Side-chain requirements of a minibinder against a fungal inhibitor I9 domain

An exposed strand, a hydrophobic patch and several acidic side chains make different demands on a binding partner: backbone groups must be paired, nonpolar surface covered, and charges compensated or left in water. The site considered here, on an inhibitor I9 domain-containing protein from Psathyrellaceae, presented all three to a minibinder of 79 residues. Binding was never measured, and every structure and outcome described was a computational prediction.

The target sequence was: MSETGKFIVVFKDGVTSAQIDDYASKVNQAGGDVKNRFDQSGGILNGFSATIPTSFLGNLQGDDLISYIEPDGVVTTQAL

The starting binder sequence was: SRRRWRVTITFPISEEEAGIPEFALARGFPFTVTREGDRATAVFDFEGDDDAEDEVINRAMAWRALLRKEFREWLRRQQ

Structure prediction before any mutation:
Amino acid sequence: MSETGKFIVVFKDGVTSAQIDDYASKVNQAGGDVKNRFDQSGGILNGFSATIPTSFLGNLQGDDLISYIEPDGVVTTQAL
Amino acid sequence: SRRRWRVTITFPISEEEAGIPEFALARGFPFTVTREGDRATAVFDFEGDDDAEDEVINRAMAWRALLRKEFREWLRRQQ
């Protein structure tokens, strides 16, 4: 139970923010950590970013409300 | 004080996603996308204060995820 990864979870159109709240709670209860919601306050995407235990990904990937899950990618930042 | 932040995200793409840079440009996504082999790179420029790093990273992740979602939806409609 030690492996986690950083992912973006994308939900199907029509999924409500209340439903996304439920999934965020499930991720947190499984030992993950939901970082940012993309669906709130001027949000552009029904989804969130999170660290997710790899053992829990199957539960999410099989869920009918989820469109897909993908890794965050490699991120670098620069203050200019 | 305000400063400029640049966020770079490199992510894997499949062969059928090779057109994602052209799609991003055509749809007017507010960032630059290039491809090298089986990976794409998105470069975002944001303004924020000295403490904005996490915020700009999270905004970039949301935009990159939206790009892929819209591209995949577009691909499905072509098939």

In the starting complex, the binder's first strand paired with the target's C-terminal segment, with R4, R6, T8 and T10 making backbone hydrogen bonds to target L80, Q78, T76 and V74, respectively. The binder's second helix crossed the hydrophobic target residues F38, I44 and L45 and formed salt bridges with target E70 and D13. Each mutant was made from the best design so far, termed the incumbent, and compared with it. Residues belong to the binder unless assigned to the target.

With F11R, in the first strand, predicted binding held steady, and the starting design remained the incumbent. The phenylalanine had only grazed target G73, whereas the arginine lay against it, formed a salt bridge with target E70 and hydrogen-bonded to the backbone of target P71. However, R64 lost its own bridge to target E70, suggesting that one arginine had merely displaced another.

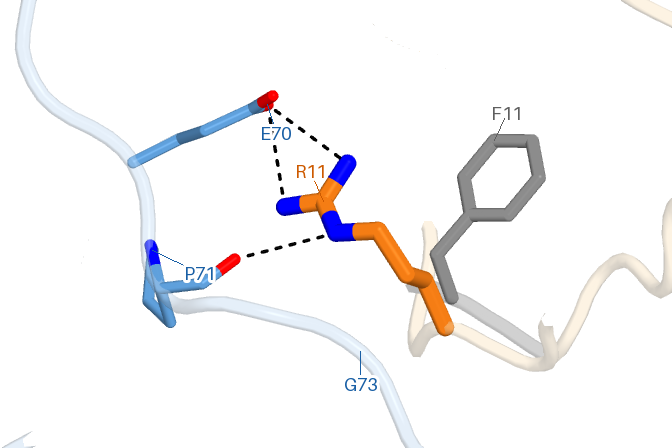
F11R beside target E70, P71 and G73, with the old side chain in gray, the new one in orange and target residues in blue. These views use one predicted model apiece and draw its polar contacts as dashes; the discussion ignores those that don't recur across predictions.

Relative to the incumbent, R64L in the second helix was predicted to disfavor complex formation and was discarded. The arginine had paired with target E70 and hydrogen-bonded to the backbone of target P71 and D72. Leucine, whose side chain can do neither, made no lasting contact. R72 took up a bridge to target E70, but apparently did not make good the loss.

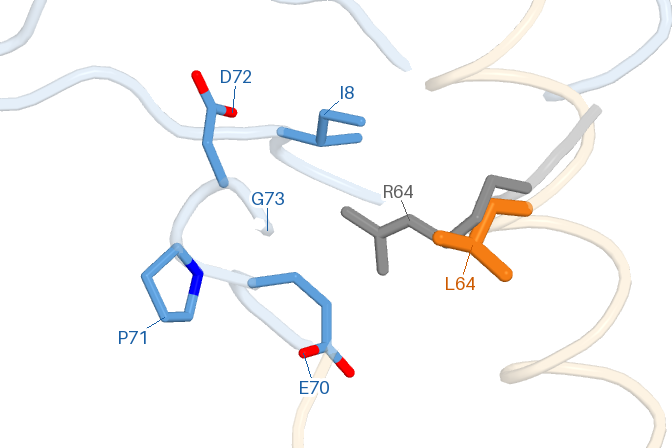
R64L with target I8, E70, P71, D72 and G73.

The computed verdict on I57A was improved binding, and this mutant became the incumbent. The isoleucine, in the second helix, had rested on target V75 and T77, which alanine scarcely reached. Instead, W5 settled against target T77 and M61 against target V75, although E53 lost its hydrogen bond to target T77. Removing a bulky branched side chain may have allowed its neighbors to fit the target strand more closely.

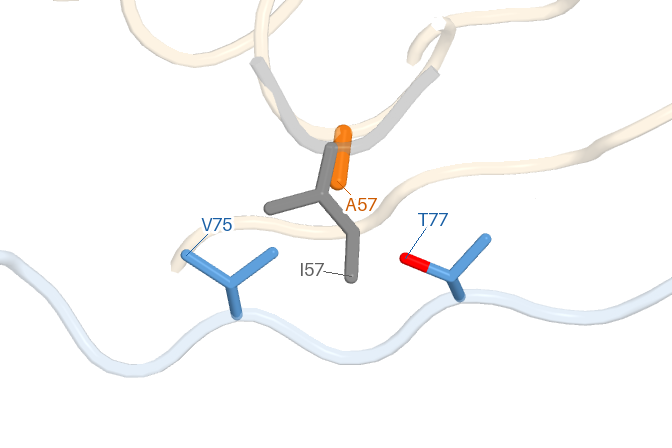
I57A with target V75 and T77.

When R64I was tried on this new background, modelled binding dropped, so the arginine was retained. Isoleucine found no stable partner, the salt bridge to target E70 again passed to R72, and V7 lost contact with target T77. The similar results for two aliphatic residues suggested that position 64 needed the charge and reach of arginine.

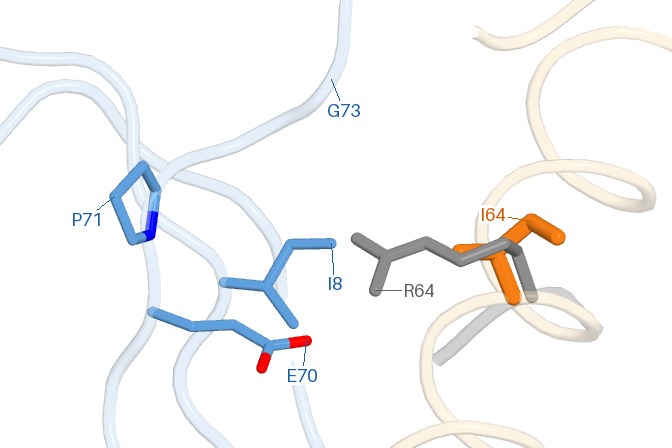
R64I with target I8, E70, P71 and G73.

M61R, in the second helix, appeared in the model to favor complex formation and was carried forward. Methionine had touched target V75. Arginine preserved that contact, extended to target F38 and D72, and formed a salt bridge with the aspartate, while R72 came to lie against target Y68. Arginine probably suited this boundary between nonpolar and acidic surface because it offers both a hydrocarbon stem and a charged tip.

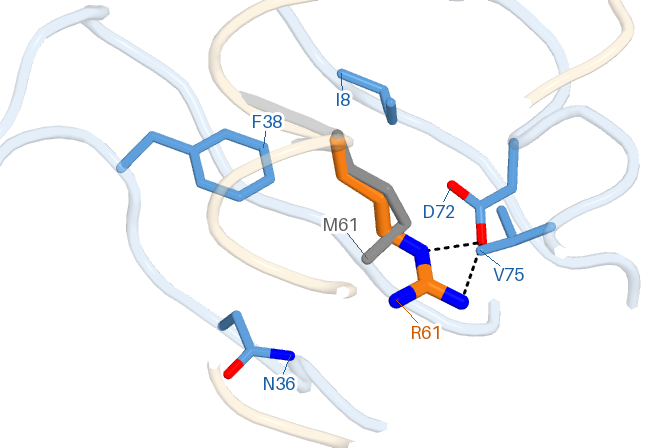
M61R with target I8, N36, F38, D72 and V75.

For the combined replacements T10P, E47P and E70R, the predicted verdict was greatly improved binding, and all three entered the incumbent. In the first strand, P10 exchanged the threonine's backbone hydrogen bond to target V74 for packing against that valine. Position 47, in the third strand, had no persistent target contact before or after. In the second helix, R70 formed a salt bridge with target D13, where the binder's glutamate had been unengaged. Elsewhere, E53 regained its hydrogen bond to target T77 and K69 met target K12, while W5, A65 and R68 lost packing against target T77, I8 and E70, respectively. This mutant alone could not apportion the gain.

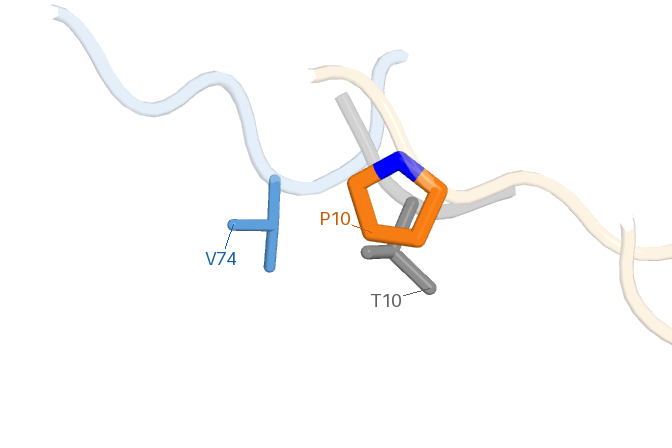
T10P with target V74.

On reversing one of these replacements with R70E, predicted binding stayed about level, and the incumbent kept R70. The salt bridge from this position to target D13 disappeared, and K69 traded its contact with target K12 for a backbone hydrogen bond to target Y68. The bridge, however attractive chemically, therefore seemed to account for little of the preceding gain.

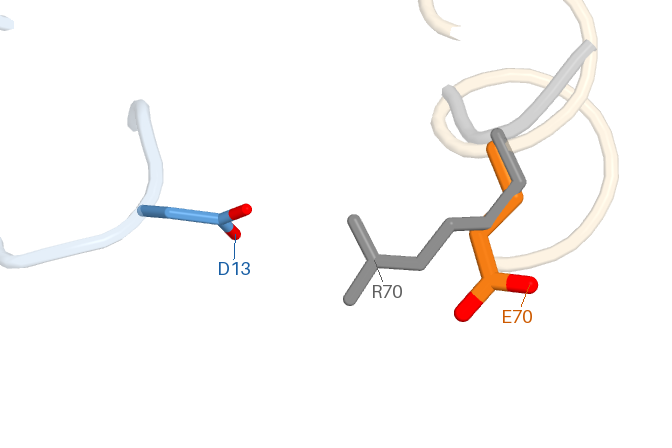
R70E with target D13.

Compared with the incumbent, L66I was predicted to disfavor complex formation strongly and was rejected. Both isomers lay against target I44 and L45, but in the mutant K69 parted from target K12 and R70 from target D13. Those losses had been tolerated in R70E, so the contacts did not readily explain the decline. Isoleucine branches closer to the backbone and may have fitted the helix or the hydrophobic patch less well.

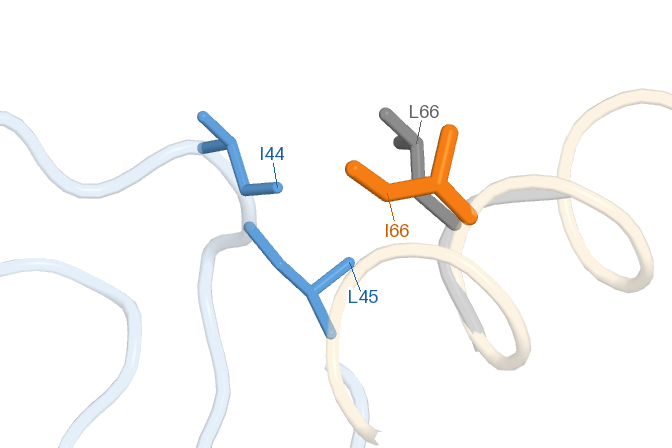
L66I with target I44 and L45.

The modelled verdict on A62Y was greatly reduced binding, and alanine was kept. Its methyl group had sat against target F38 and I44. Tyrosine reached target F38, G43 and L45 and hydrogen-bonded to the backbone of target I44, but W63 lost its hold on that isoleucine, and K69 and R70 lost their contacts with target K12 and D13. The large ring plausibly wedged the second helix out of position, despite making new contacts of its own.

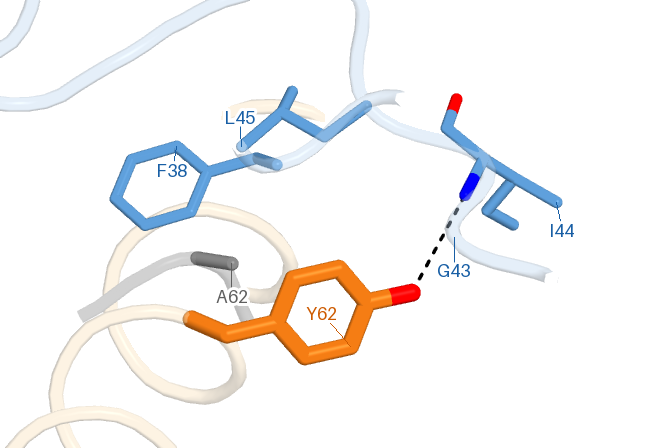
A62Y with target F38, G43, I44 and L45.

With P10I, computed binding fell sharply, and proline stayed in place. Isoleucine restored the backbone hydrogen bond to target V74 at the expense of the proline's packing. A65 and R68 also recovered their packing against target I8 and E70, and K69 exchanged its contact with target K12 for a backbone bond to target Y68. Since threonine and isoleucine both made the strand hydrogen bond and both occurred in poorer designs, the shape or rigidity of proline seemed more valuable than that bond.

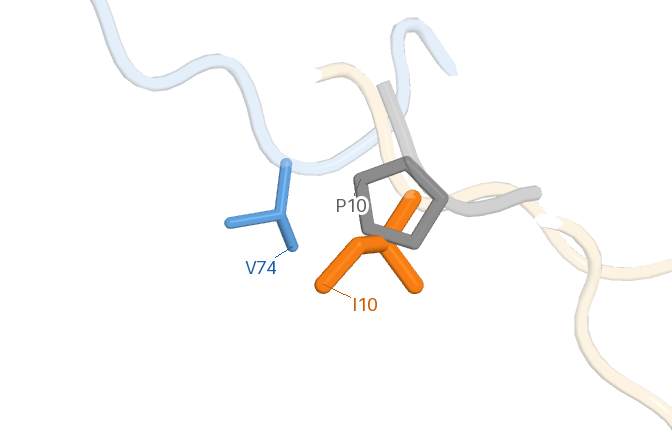
P10I with target V74.

E53F, in the second helix, was expected from the model to disfavor complex formation markedly and was not adopted. Glutamate had both touched target T77 and hydrogen-bonded to it, whereas phenylalanine only touched it, and K69 lost contact with target K12. The hydrogen bond alone was an unlikely explanation, because I57A had improved the design while losing it. A bulky nonpolar ring may simply have been ill suited beside the threonine.

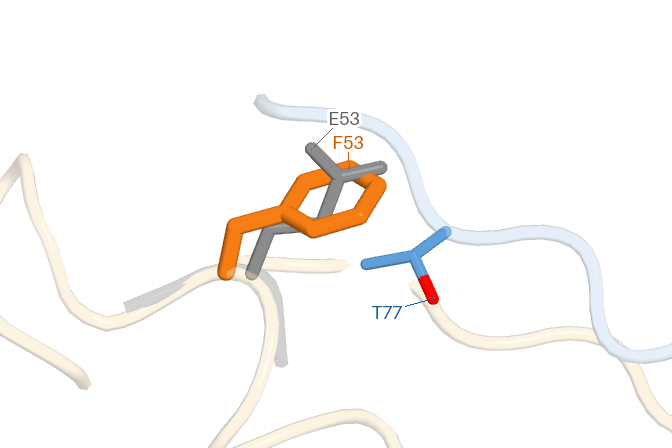
E53F with target T77.

The predicted verdict on A26R was essentially unchanged binding, so the incumbent stood. Neither residue at this position in the first helix engaged the target consistently, and no contacts shifted elsewhere. Added positive charge away from the interface appeared to offer no benefit.

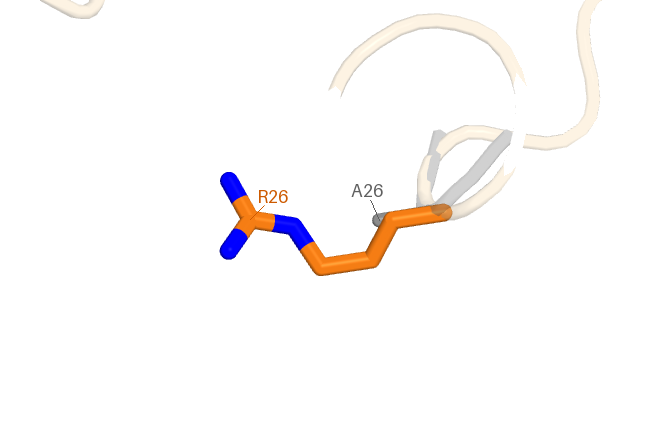
A26R, with no target residue near enough to be drawn.

When A62G was introduced, predicted binding declined, and alanine was again retained. Glycine only brushed target F38, I44 and L45, although K69 gained a backbone hydrogen bond to target Y68. Losing the methyl group probably loosened the packing and may have made the helix more flexible. Together with A62Y, this pointed to a space that suited a small side chain and was better filled than empty.

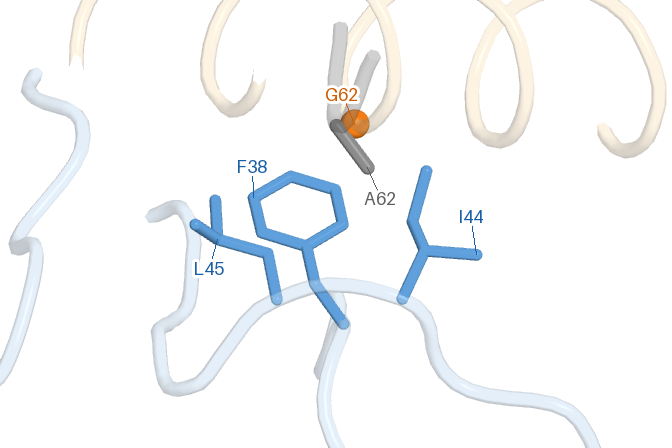
A62G with target F38, I44 and L45.

Relative to the incumbent, the reversion P47E seemed to leave modelled complex formation unaffected, and P47 remained. Neither residue held a contact with the target, although W5 gained packing against target T77 and E53 lost its hydrogen bond there. With the reversions at 47 and 70 each neutral, T10P was the likeliest source of the triple mutant's advantage, in agreement with P10I.

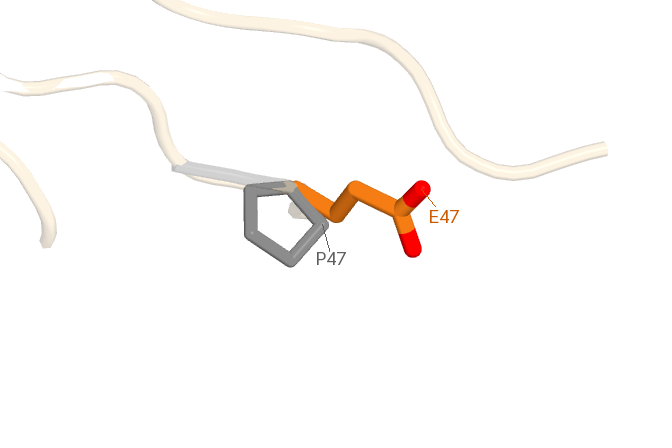
P47E, with no target residue near enough to be drawn.

For R6N, in the first strand, the computed verdict was much weaker binding, and the mutant was set aside. Asparagine preserved both the backbone hydrogen bond to target Q78 and the contact with target L80. Among several distant shifts, N58 lost its hydrogen bond to target N36 and met target F38, while K69 left target K12. The local contacts did not explain the loss, though the length or charge of arginine may have mattered near the target's C terminus.

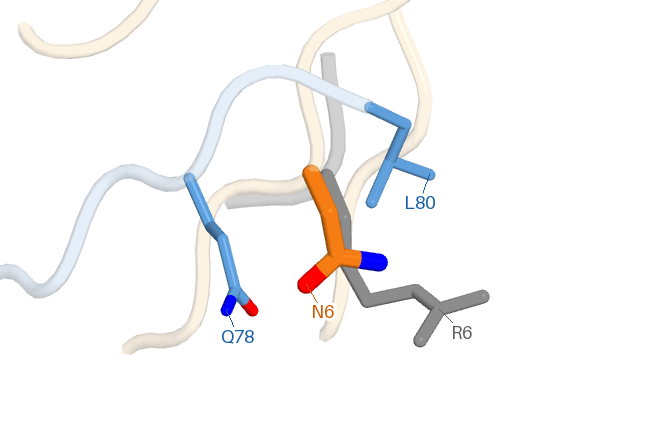
R6N with target Q78 and L80.

On restoring methionine with R61M, predicted binding dropped steeply, so R61 was kept. Methionine still lay against target F38 and V75, but the contact and salt bridge with target D72 were gone. V7 also lost its packing against target T77, and E53 its hydrogen bond to it. Arginine had thus been preferred on two backgrounds, suggesting that pairing with the aspartate outweighed any repulsion from the nearby target K6.

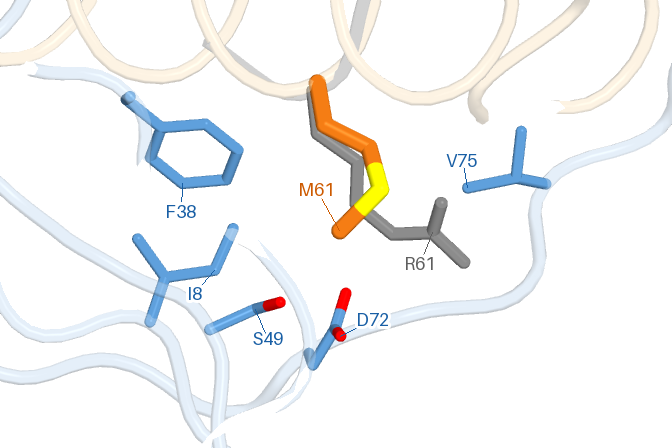
R61M with target I8, F38, S49, D72 and V75.

N58D, in the second helix, was predicted to disfavor complex formation and was not carried forward. Both residues touched target N36 and hydrogen-bonded to it, so the contacts offered no distinction. As the two are nearly identical in shape, the cost probably lay in bringing a negative charge into the interface without a compensating partner.

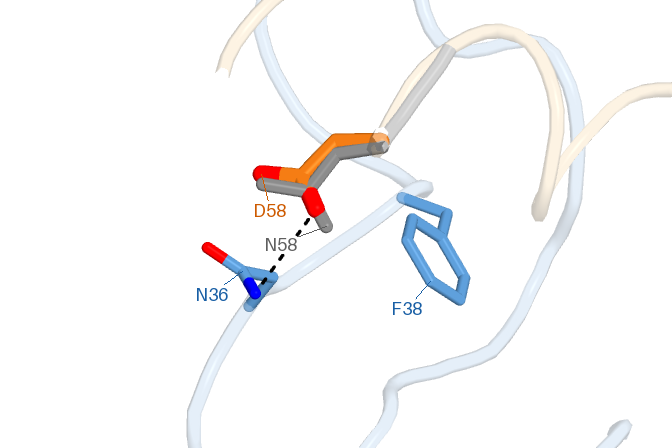
N58D with target N36 and F38.

The modelled verdict on R3M, V7H and D45I together was greatly reduced binding, and none was adopted. In the first strand, M3 touched target A79 as arginine had, and H7 added a hydrogen bond to target T77 while maintaining the valine's contact. In the third strand, I45 rested on target L80, which aspartate had hardly reached. W5 gained contact with target T77, and E53 lost its hydrogen bond to it. Histidine may have crowded the paired strands, but no single replacement could be held responsible.

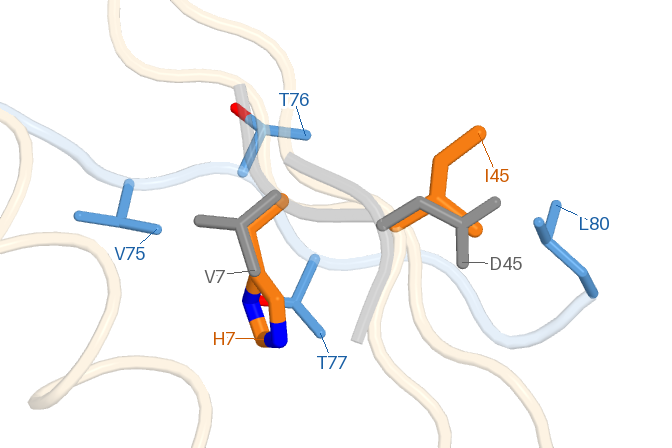
V7H and D45I with target V75, T76, T77 and L80.

The best design overall carried T10P, E47P, I57A, M61R and E70R. It was predicted to bind far better than the starting design, and its interface was modelled with confidence. Its sequence was: SRRRWRVTIPFPISEEEAGIPEFALARGFPFTVTREGDRATAVFDFPGDDDAEDEVANRARAWRALLRKRFREWLRRQQ

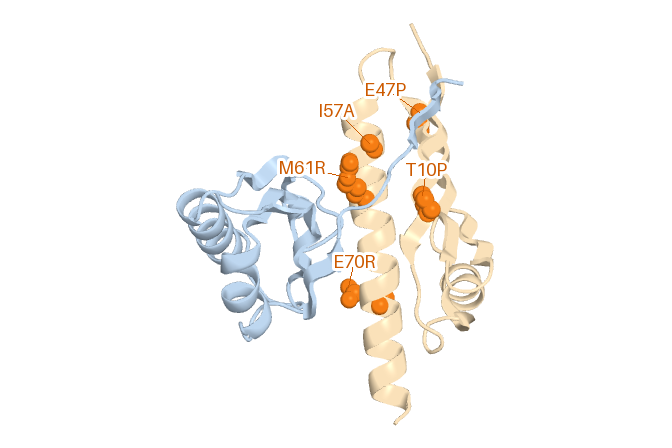
The whole final complex, with the target in pale blue, the binder in pale orange and side chains that differ from the start as orange spheres.

Taken together, the predictions favored a binder that paired one strand with the target's C-terminal segment and laid a closely fitted helix across the adjoining surface. On the strand, positions 4, 6 and 8 supplied backbone hydrogen bonds, with arginine preferred to asparagine at 6 and proline preferred at 10, against target V74. On the helix, the favored charges were R61 and R64, facing target D72 and E70. The hydrophobic patch was best served by alanine at 62 and leucine at 66, while alanine at 57, glutamate at 53 and neutral asparagine at 58 suited the surface around target V75, T77 and N36. Positions 11, 26, 47 and 70 were largely indifferent to the alternatives tried.

The predictions argued against nonpolar replacements for the arginines at 61 and 64, aromatic bulk at 53 or 62, glycine at 62, isoleucine at 10, 57 or 66, and a negative charge at 58. Additional contacts did not by themselves improve predicted binding, which appeared to depend more on whether a side chain suited its site in size and charge without displacing its neighbors.